Researcher: The target is a Cupin 2 conserved barrel domain-containing protein from Alphaproteobacteria, possibly just one domain of it: MTAPRDLPYTITGRDLVSQIQDLRVQILTLSDGECIPWHFHSTVYDIFVCLQGITRIKTRGPDAQYFLAAGEHCTVAPNTAHEVSCQDTQGCKFVLVQGIGAHDFNLAGNAIAADNL

The starting binder is an antibody Fv: VH: EVQLVESGGGLVQPGGSLRLSCVASGLTFSDGRTSWVRQAPGKGLEWVSAISGSGDSTYYSDSVKGRFTISRDSSMNTLYLQMDSLRVEDTAVYFCARKRPRPELDPRKHSDALFYWGQGTLVTVSS VL: QSVVTQPPSVSAAPGQKVTISCSGGSFNIGDYDVSWYQQLPGTAPKLLIYDDDERPSGIPDRFSGSKSGTSATLDITGLQTGDEADYYCGTKDSRRNGHVFGGGTKLTVL

Folding the sequences together gives this model.
């Protein structure tokens, strides 16, 4: 599987489990040092379920930080900027579930200033 | 005690090749990400390349992508940098540098900072 | 030419305080932890500060770091002649899954 050409980041693995009209389920694999940069979605919720390693999710508005071990989960609401990274030197793997709404990707947070370059 | 020892530097003509080695003791390269960082004479630090602990993912700066290859011998605890199509501007001291292994007590204290550095090996690219 | 900018030099007298700045943008300082490195003449870099403001074991508390927005600072108080060195900030480069360093600052203790 080739990496998507229009993503503003690179991660080790992205496996589509299922996509139907109102549901997208992916398994994402991040190596140590990889991240999904600060972004938000206009309408969808992100549900993260950790499978392996430790996944860190940071949010802004509200400001929070979650460390997910295997079996743990969290949900990020629409219009909440968040950053997803691997907090384990051996890598991490998690399920991402996205439901009803546009599956957009909007760079956000402290990263917005660099988008004007 | 953690030690990183680089070797393989030397004098080479433009267009030539060299392979650098970094041997570790007191830590295992498979336990996390390791980087090559270089410093041209009288200049600052420049990140060059990195490899994941698993060895499955490799990363390069724009200045070396396509010319340099990072690799690792999992059985020998040795990191390599194969440098091909060398240019005068590749002249630098090359450091092997490494983050801490996974923190066993608190994952929130995991850091990407480079805690361990070798003393470097000099590569000179000159006609 | 570094996308992360430091002043080329700073100086102060022994016992004084000096502040070294490190300025960047997104995909580096603005979003990721900053580290600081000291490089004494003829030696390899040594980590002084990680995670914006944490000190490794053995680094005295007269070295301190902070970050606001896309700018980070290293403060050195009680300057000693042995503090003469080059100082580099560093952070993650998320676009390349790598590191980026500032251009370095030469500290002279007069």
């Amino acid at each position: 599987m080739t990496a998507p050409r229009d993503l503003p980041y690179t991660i080790t693995g992205r496996d589509l489990v299922s996509q139907i009209q109102d549901l997208r389920v992916q398994i994402l694999t991040l190596s140590d040092g990889e991240c999904i940069p600060w972004h938000f979605h206009s309408t969808v919720y992100d549900i993260f379920v950790c499978l392996q390693g430790i996944t860190r999710i940071k949010t802004r508005g509200p400001d929070a930080q979650y460390f997910l071990a295997a079996g743990e989960h969290c949900t990020v609401a629409p219009n909440t900027a968040h950053e997803v990274s691997c907090q384990d030197t051996q890598g991490c793997k998690f399920v991402l579930v996205q439901g009803i709404g546009a599956h957009d990707f909007n760079l956000a947070g402290n990263a917005i200033a660099a988008d004007n370059l | 005690e953690v030690q990183l020892v680089e070797s393989g530097g030397g004098l080479v003509q433009p267009g030539g090749s060299l392979r650098l080695s970094c041997v570790a003791s007191g830590l295992t390269f498979s336990d996390g990400r390791t980087s090559w960082v270089r410093q041209a004479p009288g200049k600052g630090l420049e990140w060059v390349s990195a490899i994941s602990g698993s060895g499955d993912s490799t990363y390069y700066s724009d200045s070396v992508k396509g010319r340099f290859t990072i690799s690792r011998d999992s059985s020998m605890n040795t990191l390599y940098l194969q440098m091909d199509s060398l240019r005068v501007e590749d002249t630098a001291v090359y450091f092997c540098a490494r983050k801490r292994p996974r923190p066993e007590l608190d994952p929130r204290k995991h850091s990407d900072a480079l805690f361990y550095w070798g003393q470097g090996t000099l590569v000179t690219v000159s006609s | 030419q570094s996308v992360v900018t430091q002043p080329p030099s700073v100086s102060a007298a022994p016992g004084q305080k000096v502040t070294i700045s490190c300025s960047g943008g997104s995909f580096n300082i603005g979003d990721y932890d900053v580290s600081w490195y000291q490089q004494l003449p003829g030696t390899a870099p040594k980590l002084l500060i990680y995670d914006d403001d944490e000190r490794p074991s053995g680094i005295p508390d007269r070295f301190s770091g902070s970050k606001s927005g896309t700018s980070a600072t290293l403060d050195i108080t009680g300057l000693q002649t042995g503090d003469e060195a080059d100082y580099y900030c560093g952070t993650k480069d998320s676009r390349r899954n790598g590191h980026v360093f500032g251009g370095g600052t030469k500290l002279t203790v007069l």

Where do they meet?

Modeller: The heavy-chain loops lie against target Asp32, Glu34, Ile54, Phe67 and the stretch from Gln87 to Gln90. The light-chain loops reach target Thr10, Gly33 to Cys35, Trp38 and Asn110. Numbering runs sequentially along each chain, without an antibody scheme. All structures and binding effects here are computed rather than measured, and may be mistaken.

Researcher: For the first step, say whether swapping heavy-chain proline 107 to arginine raises binding.

Modeller: It doesn't; predicted binding drops sharply. In CDR-H3, Pro107 rests against target Ile54, and its backbone hydrogen-bonds to target Gln87. The variant has no reliable pose, but a flexible, charged side chain plausibly costs both loop rigidity and a nonpolar fit. The starting design remains the incumbent, our best so far.

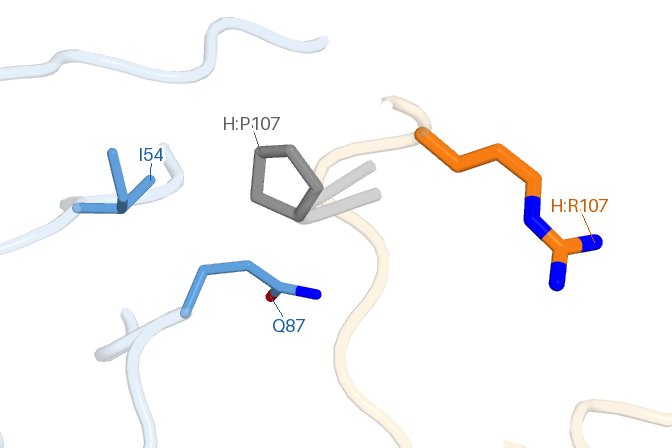
Heavy-chain proline 107 to arginine, overlaid on the earlier pose, with the old side chain gray, the new one orange, and target Ile54 and Gln87 blue. Only one of the repeated predictions is pictured each time, with dashes for its possible hydrogen bonds; the description keeps to bonds found in a majority of the models.

Researcher: What would you expect from heavy-chain arginine 108 to tyrosine?

Modeller: Expect roughly unchanged binding. This CDR-H3 arginine lies against target Phe67. Tyrosine keeps that contact and also reaches target Ile54, to no clear benefit. The positive charge seems dispensable, but the incumbent stays.

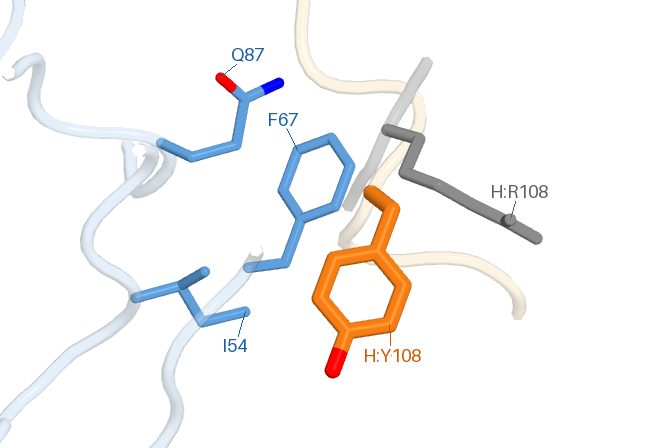
Heavy-chain arginine 108 to tyrosine, beside target Ile54, Phe67 and Gln87.

Researcher: How does heavy-chain arginine 100 to leucine compare with the incumbent?

Modeller: It falls short in predicted affinity. Arg100, also in CDR-H3, only grazes target Thr89, and the leucine variant cannot be placed with confidence. The contacts don't explain the loss; perhaps arginine supports the loop's shape.

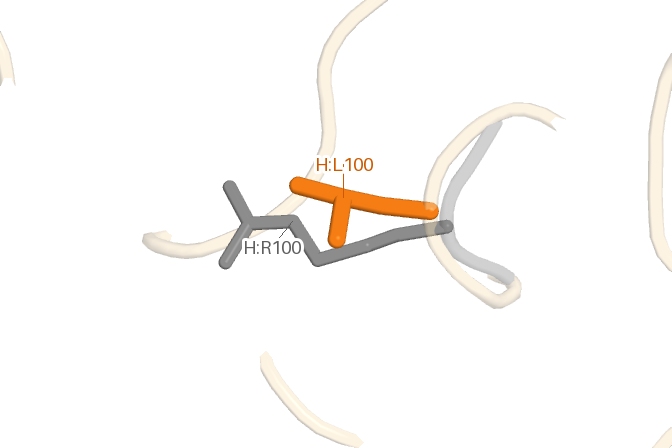
Heavy-chain arginine 100 to leucine, overlaid on the earlier pose, with no target residue near enough to draw.

Researcher: How would you describe the impact of heavy-chain histidine 110 to leucine?

Modeller: Positive, the prediction says. Histidine at this CDR-H3 position contacts target Gln87. Leucine settles along target Gln87, Asp88 and Thr89 and adds a backbone hydrogen bond to Gln87. Its branched side chain may fit the carbon portions of this polar loop better than a flat ring does.

Elsewhere, light-chain Asp31 gains a backbone hydrogen bond to target Trp38, while light-chain Phe27 leaves target Pro37 and light-chain Gly30 loses its bond to target Asn110. This variant becomes the incumbent.

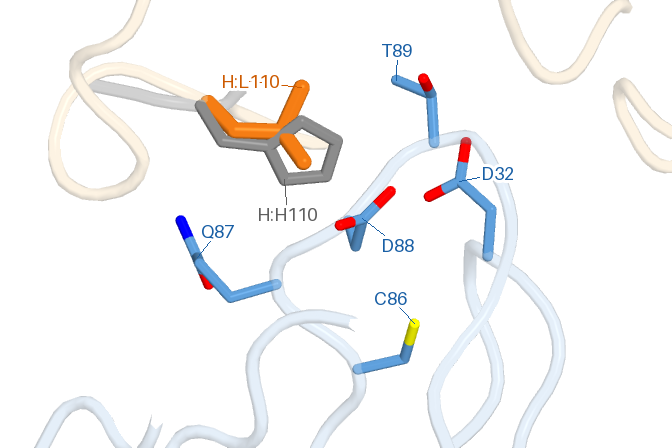
Heavy-chain histidine 110 to leucine, with target Asp32, Gln87, Asp88 and Thr89.

Researcher: Would heavy-chain arginine 33 to serine be a step backward?

Modeller: Yes, modelled binding worsens. Arg33 in CDR-H1 covers target Asp32 and Gly33. Serine keeps the packing and backbone hydrogen bond with Asp32 but misses Gly33, and the pose moves. Heavy-chain Ser52 and Gly53 gain hydrogen bonds to target Glu34 and Asp32 respectively, but heavy-chain Ser30 loses its bond to target Gln90, and heavy-chain Ser57 those to target Thr12 and Ser31. Arginine may help hold the binder in place.

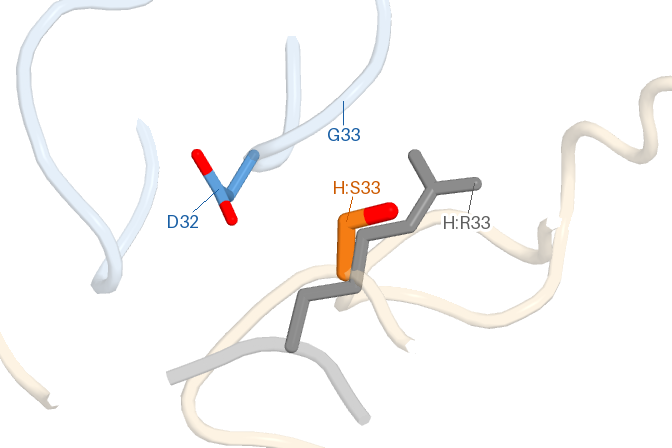
Heavy-chain arginine 33 to serine, beside target Asp32 and Gly33.

Researcher: Is light-chain serine 26 to arginine predicted to give the better binder?

Modeller: No, it is predicted to be worse. In the incumbent, this CDR-L1 serine sits against target Gly109 and hydrogen-bonds to its backbone. Arginine merely brushes target Ala108 and Gly109. Its bulk or its charge, with target Arg60 nearby, may be unwelcome.

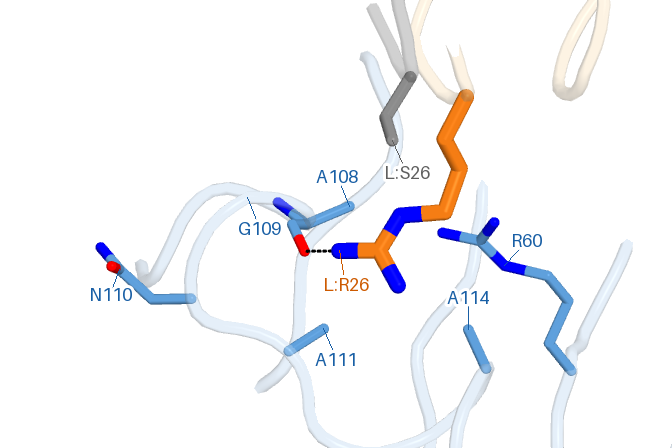
Light-chain serine 26 to arginine, with target Arg60, Ala108, Gly109 and Asn110.

Researcher: Say whether light-chain glycine 30 to serine raises binding.

Modeller: It does, by prediction. The local contacts don't show why: this CDR-L1 glycine has a backbone hydrogen bond to target Arg60, which serine hardly reaches. The gains appear among its neighbours. Light-chain Asn28 now meets target Asn110, light-chain Asp31 meets target Gly109, and light-chain Asp33 forms a salt bridge with target Arg56. Serine is less flexible than glycine and may favor a better-fitting loop shape. The swap joins heavy-chain Leu110 in the incumbent.

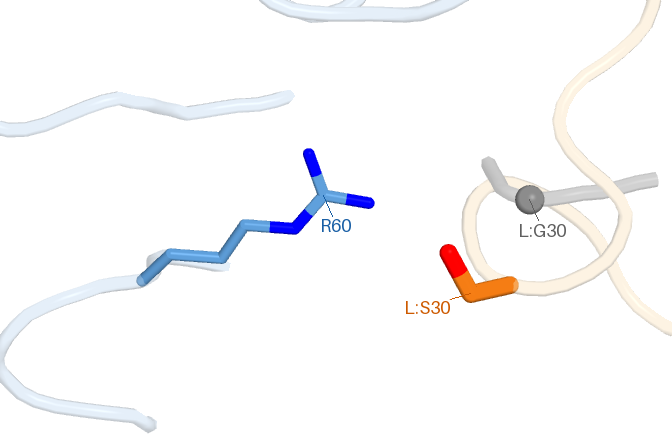
Light-chain glycine 30 to serine, beside target Arg60.

Researcher: What would you expect from light-chain asparagine 97 to lysine?

Modeller: Expect much weaker binding. Asn97 in CDR-L3 hydrogen-bonds to the backbone of target Thr10 and leans on target Glu34. The lysine variant yields no trustworthy pose. I infer that a short amide's fit matters more than placing a positive charge near that glutamate.

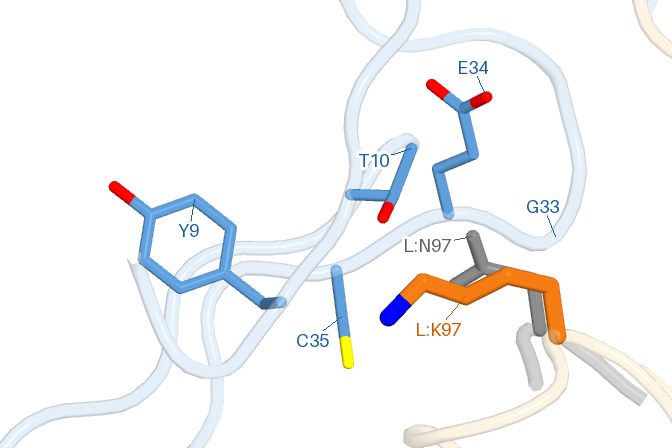
Light-chain asparagine 97 to lysine, overlaid on the earlier pose, with target Thr10, Gly33, Glu34 and Cys35.

Researcher: How does heavy-chain arginine 33 to methionine compare with the incumbent?

Modeller: Its computed affinity is lower. Methionine contacts target Asp32 and makes a backbone hydrogen bond to it but, like serine, misses target Gly33. Heavy-chain Arg108 loses its bond to target Gln87, and the light-chain contacts with target Gly109 and Arg56 disappear. A long side chain alone apparently cannot replace arginine's charged tip near the acidic Asp32.

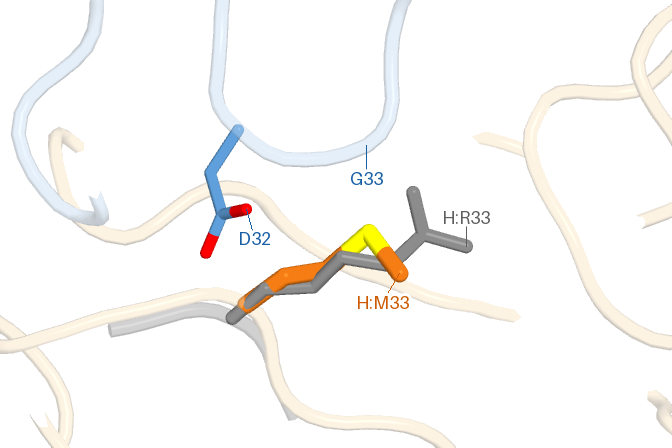
Heavy-chain arginine 33 to methionine, beside target Asp32 and Gly33.

Researcher: What is the impact of light-chain serine 26 to aspartate?

Modeller: Negligible, as modelled. Ser26 now has a backbone hydrogen bond to target Asn110, whereas aspartate only skims target Ala111. Since this swap also gives up a hydrogen bond, arginine's earlier penalty more likely reflects size or charge. The incumbent keeps serine.

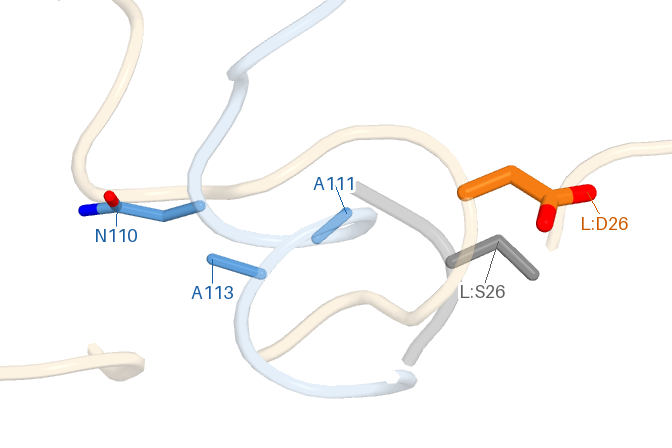
Light-chain serine 26 to aspartate, with target Asn110, Ala111 and Ala113.

Researcher: Would heavy-chain arginine 108 to valine be a step backward?

Modeller: Yes, predicted binding worsens greatly. Valine still touches target Phe67, but the backbone hydrogen bond to target Gln87 goes. Heavy-chain Pro107 loses its hold on target Ile54 and Gln87, and light-chain Asn28 leaves target Asn110. Since tyrosine is tolerated in an earlier step, I suspect valine's short, beta-branched shape more than its lack of charge.

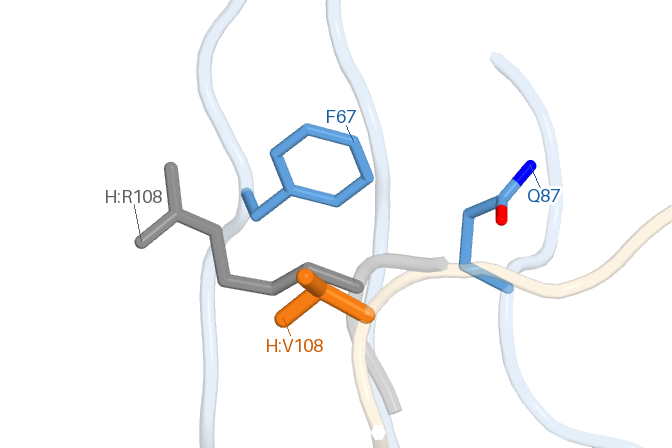
Heavy-chain arginine 108 to valine, beside target Phe67 and Gln87.

Researcher: Is heavy-chain tyrosine 59 to valine predicted to bind better?

Modeller: No, it is predicted to be far worse. Tyr59 in CDR-H2 both lies against target Glu34 and hydrogen-bonds to it. The variant's placement is uncertain, but valine has neither the ring's reach nor a hydroxyl for the carboxylate, which may account for the loss.

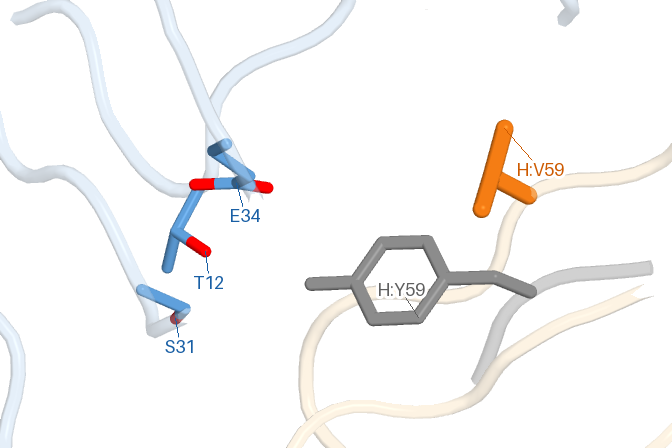
Heavy-chain tyrosine 59 to valine, overlaid on the earlier pose, with target Thr12, Ser31 and Glu34.

Researcher: Say whether light-chain phenylalanine 27 to leucine raises binding.

Modeller: It doesn't; it lowers predicted binding. Phe27 hydrogen-bonds through its backbone to target Asn110, while leucine makes no lasting contact. Leucine has the same backbone atoms, so the ring may act indirectly by positioning CDR-L1.

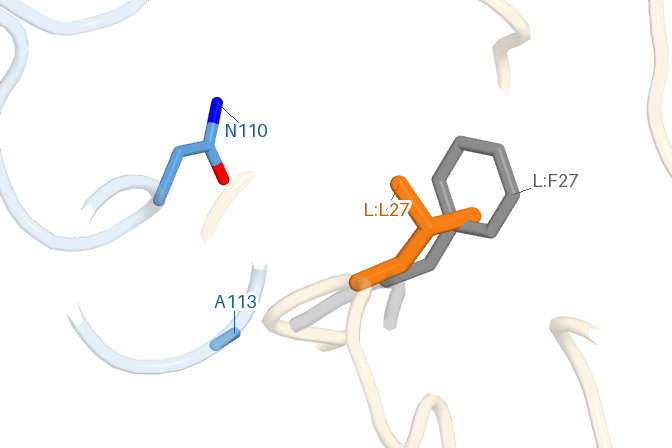
Light-chain phenylalanine 27 to leucine, with target Asn110 and Ala113.

Researcher: What would you expect from light-chain arginine 95 to serine?

Modeller: Expect about the same binding, so the incumbent stays. This CDR-L3 arginine only brushes target Pro8 and Asn116, and serine just Pro8. Light-chain Asp31 loses its contact with target Gly109, and light-chain Asp33 its salt bridge with target Arg56, which cautions against crediting those contacts alone for the benefit of light-chain Ser30.

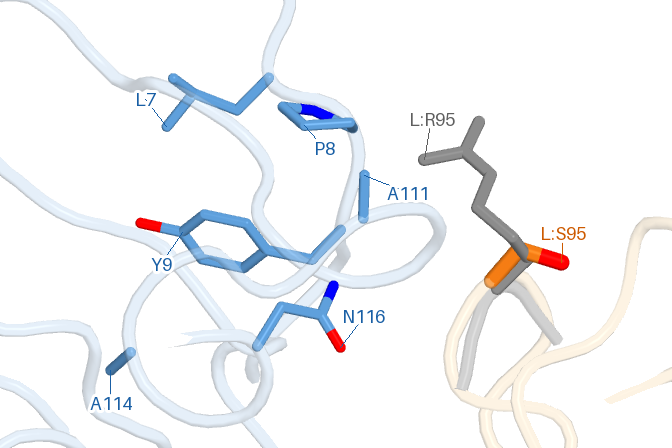
Light-chain arginine 95 to serine, with target Leu7, Pro8, Tyr9 and Asn116.

Researcher: Which design comes out best overall?

Modeller: The one carrying heavy-chain histidine 110 to leucine and light-chain glycine 30 to serine: VH: EVQLVESGGGLVQPGGSLRLSCVASGLTFSDGRTSWVRQAPGKGLEWVSAISGSGDSTYYSDSVKGRFTISRDSSMNTLYLQMDSLRVEDTAVYFCARKRPRPELDPRKLSDALFYWGQGTLVTVSS VL: QSVVTQPPSVSAAPGQKVTISCSGGSFNISDYDVSWYQQLPGTAPKLLIYDDDERPSGIPDRFSGSKSGTSATLDITGLQTGDEADYYCGTKDSRRNGHVFGGGTKLTVL

It is predicted to bind far better than the start, with moderate confidence in the modelled interface.

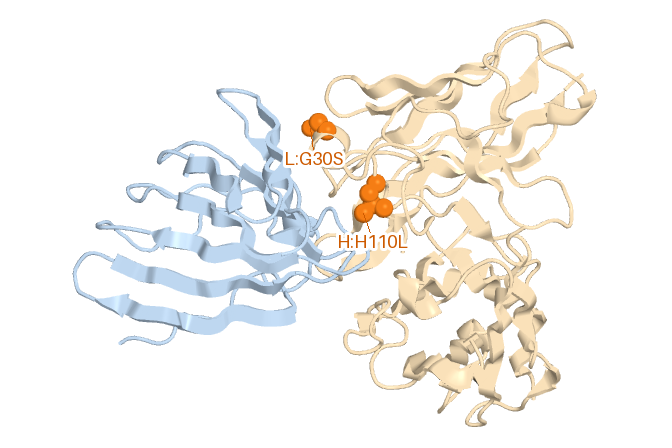
The whole final complex, target pale blue and binder pale orange, with heavy-chain Leu110 and light-chain Ser30 side chains as orange spheres.

Researcher: What does this target want from a binder?

Modeller: Around its acidic Asp32 and Glu34, the predictions favor positive charge and well-placed hydrogen bonds: heavy-chain Arg33 and Tyr59, and light-chain Asn97. Heavy-chain Lys99 adds a salt bridge to target Asp32, though no swap tests it.

In CDR-H3, they favor leucine at 110 against target Gln87 to Thr89, proline at 107 against target Ile54, and a large side chain, arginine or tyrosine, at 108 against target Phe67. Heavy-chain Arg100 and light-chain Phe27 and Ser30 are also preferred, perhaps for loop shape.

Light-chain 26 tolerates aspartate but disfavors arginine, and light-chain 95 tolerates serine. Above all, the predictions argue against valine at heavy-chain 59 or 108, and against long, positive side chains at heavy-chain 107 or light-chain 97.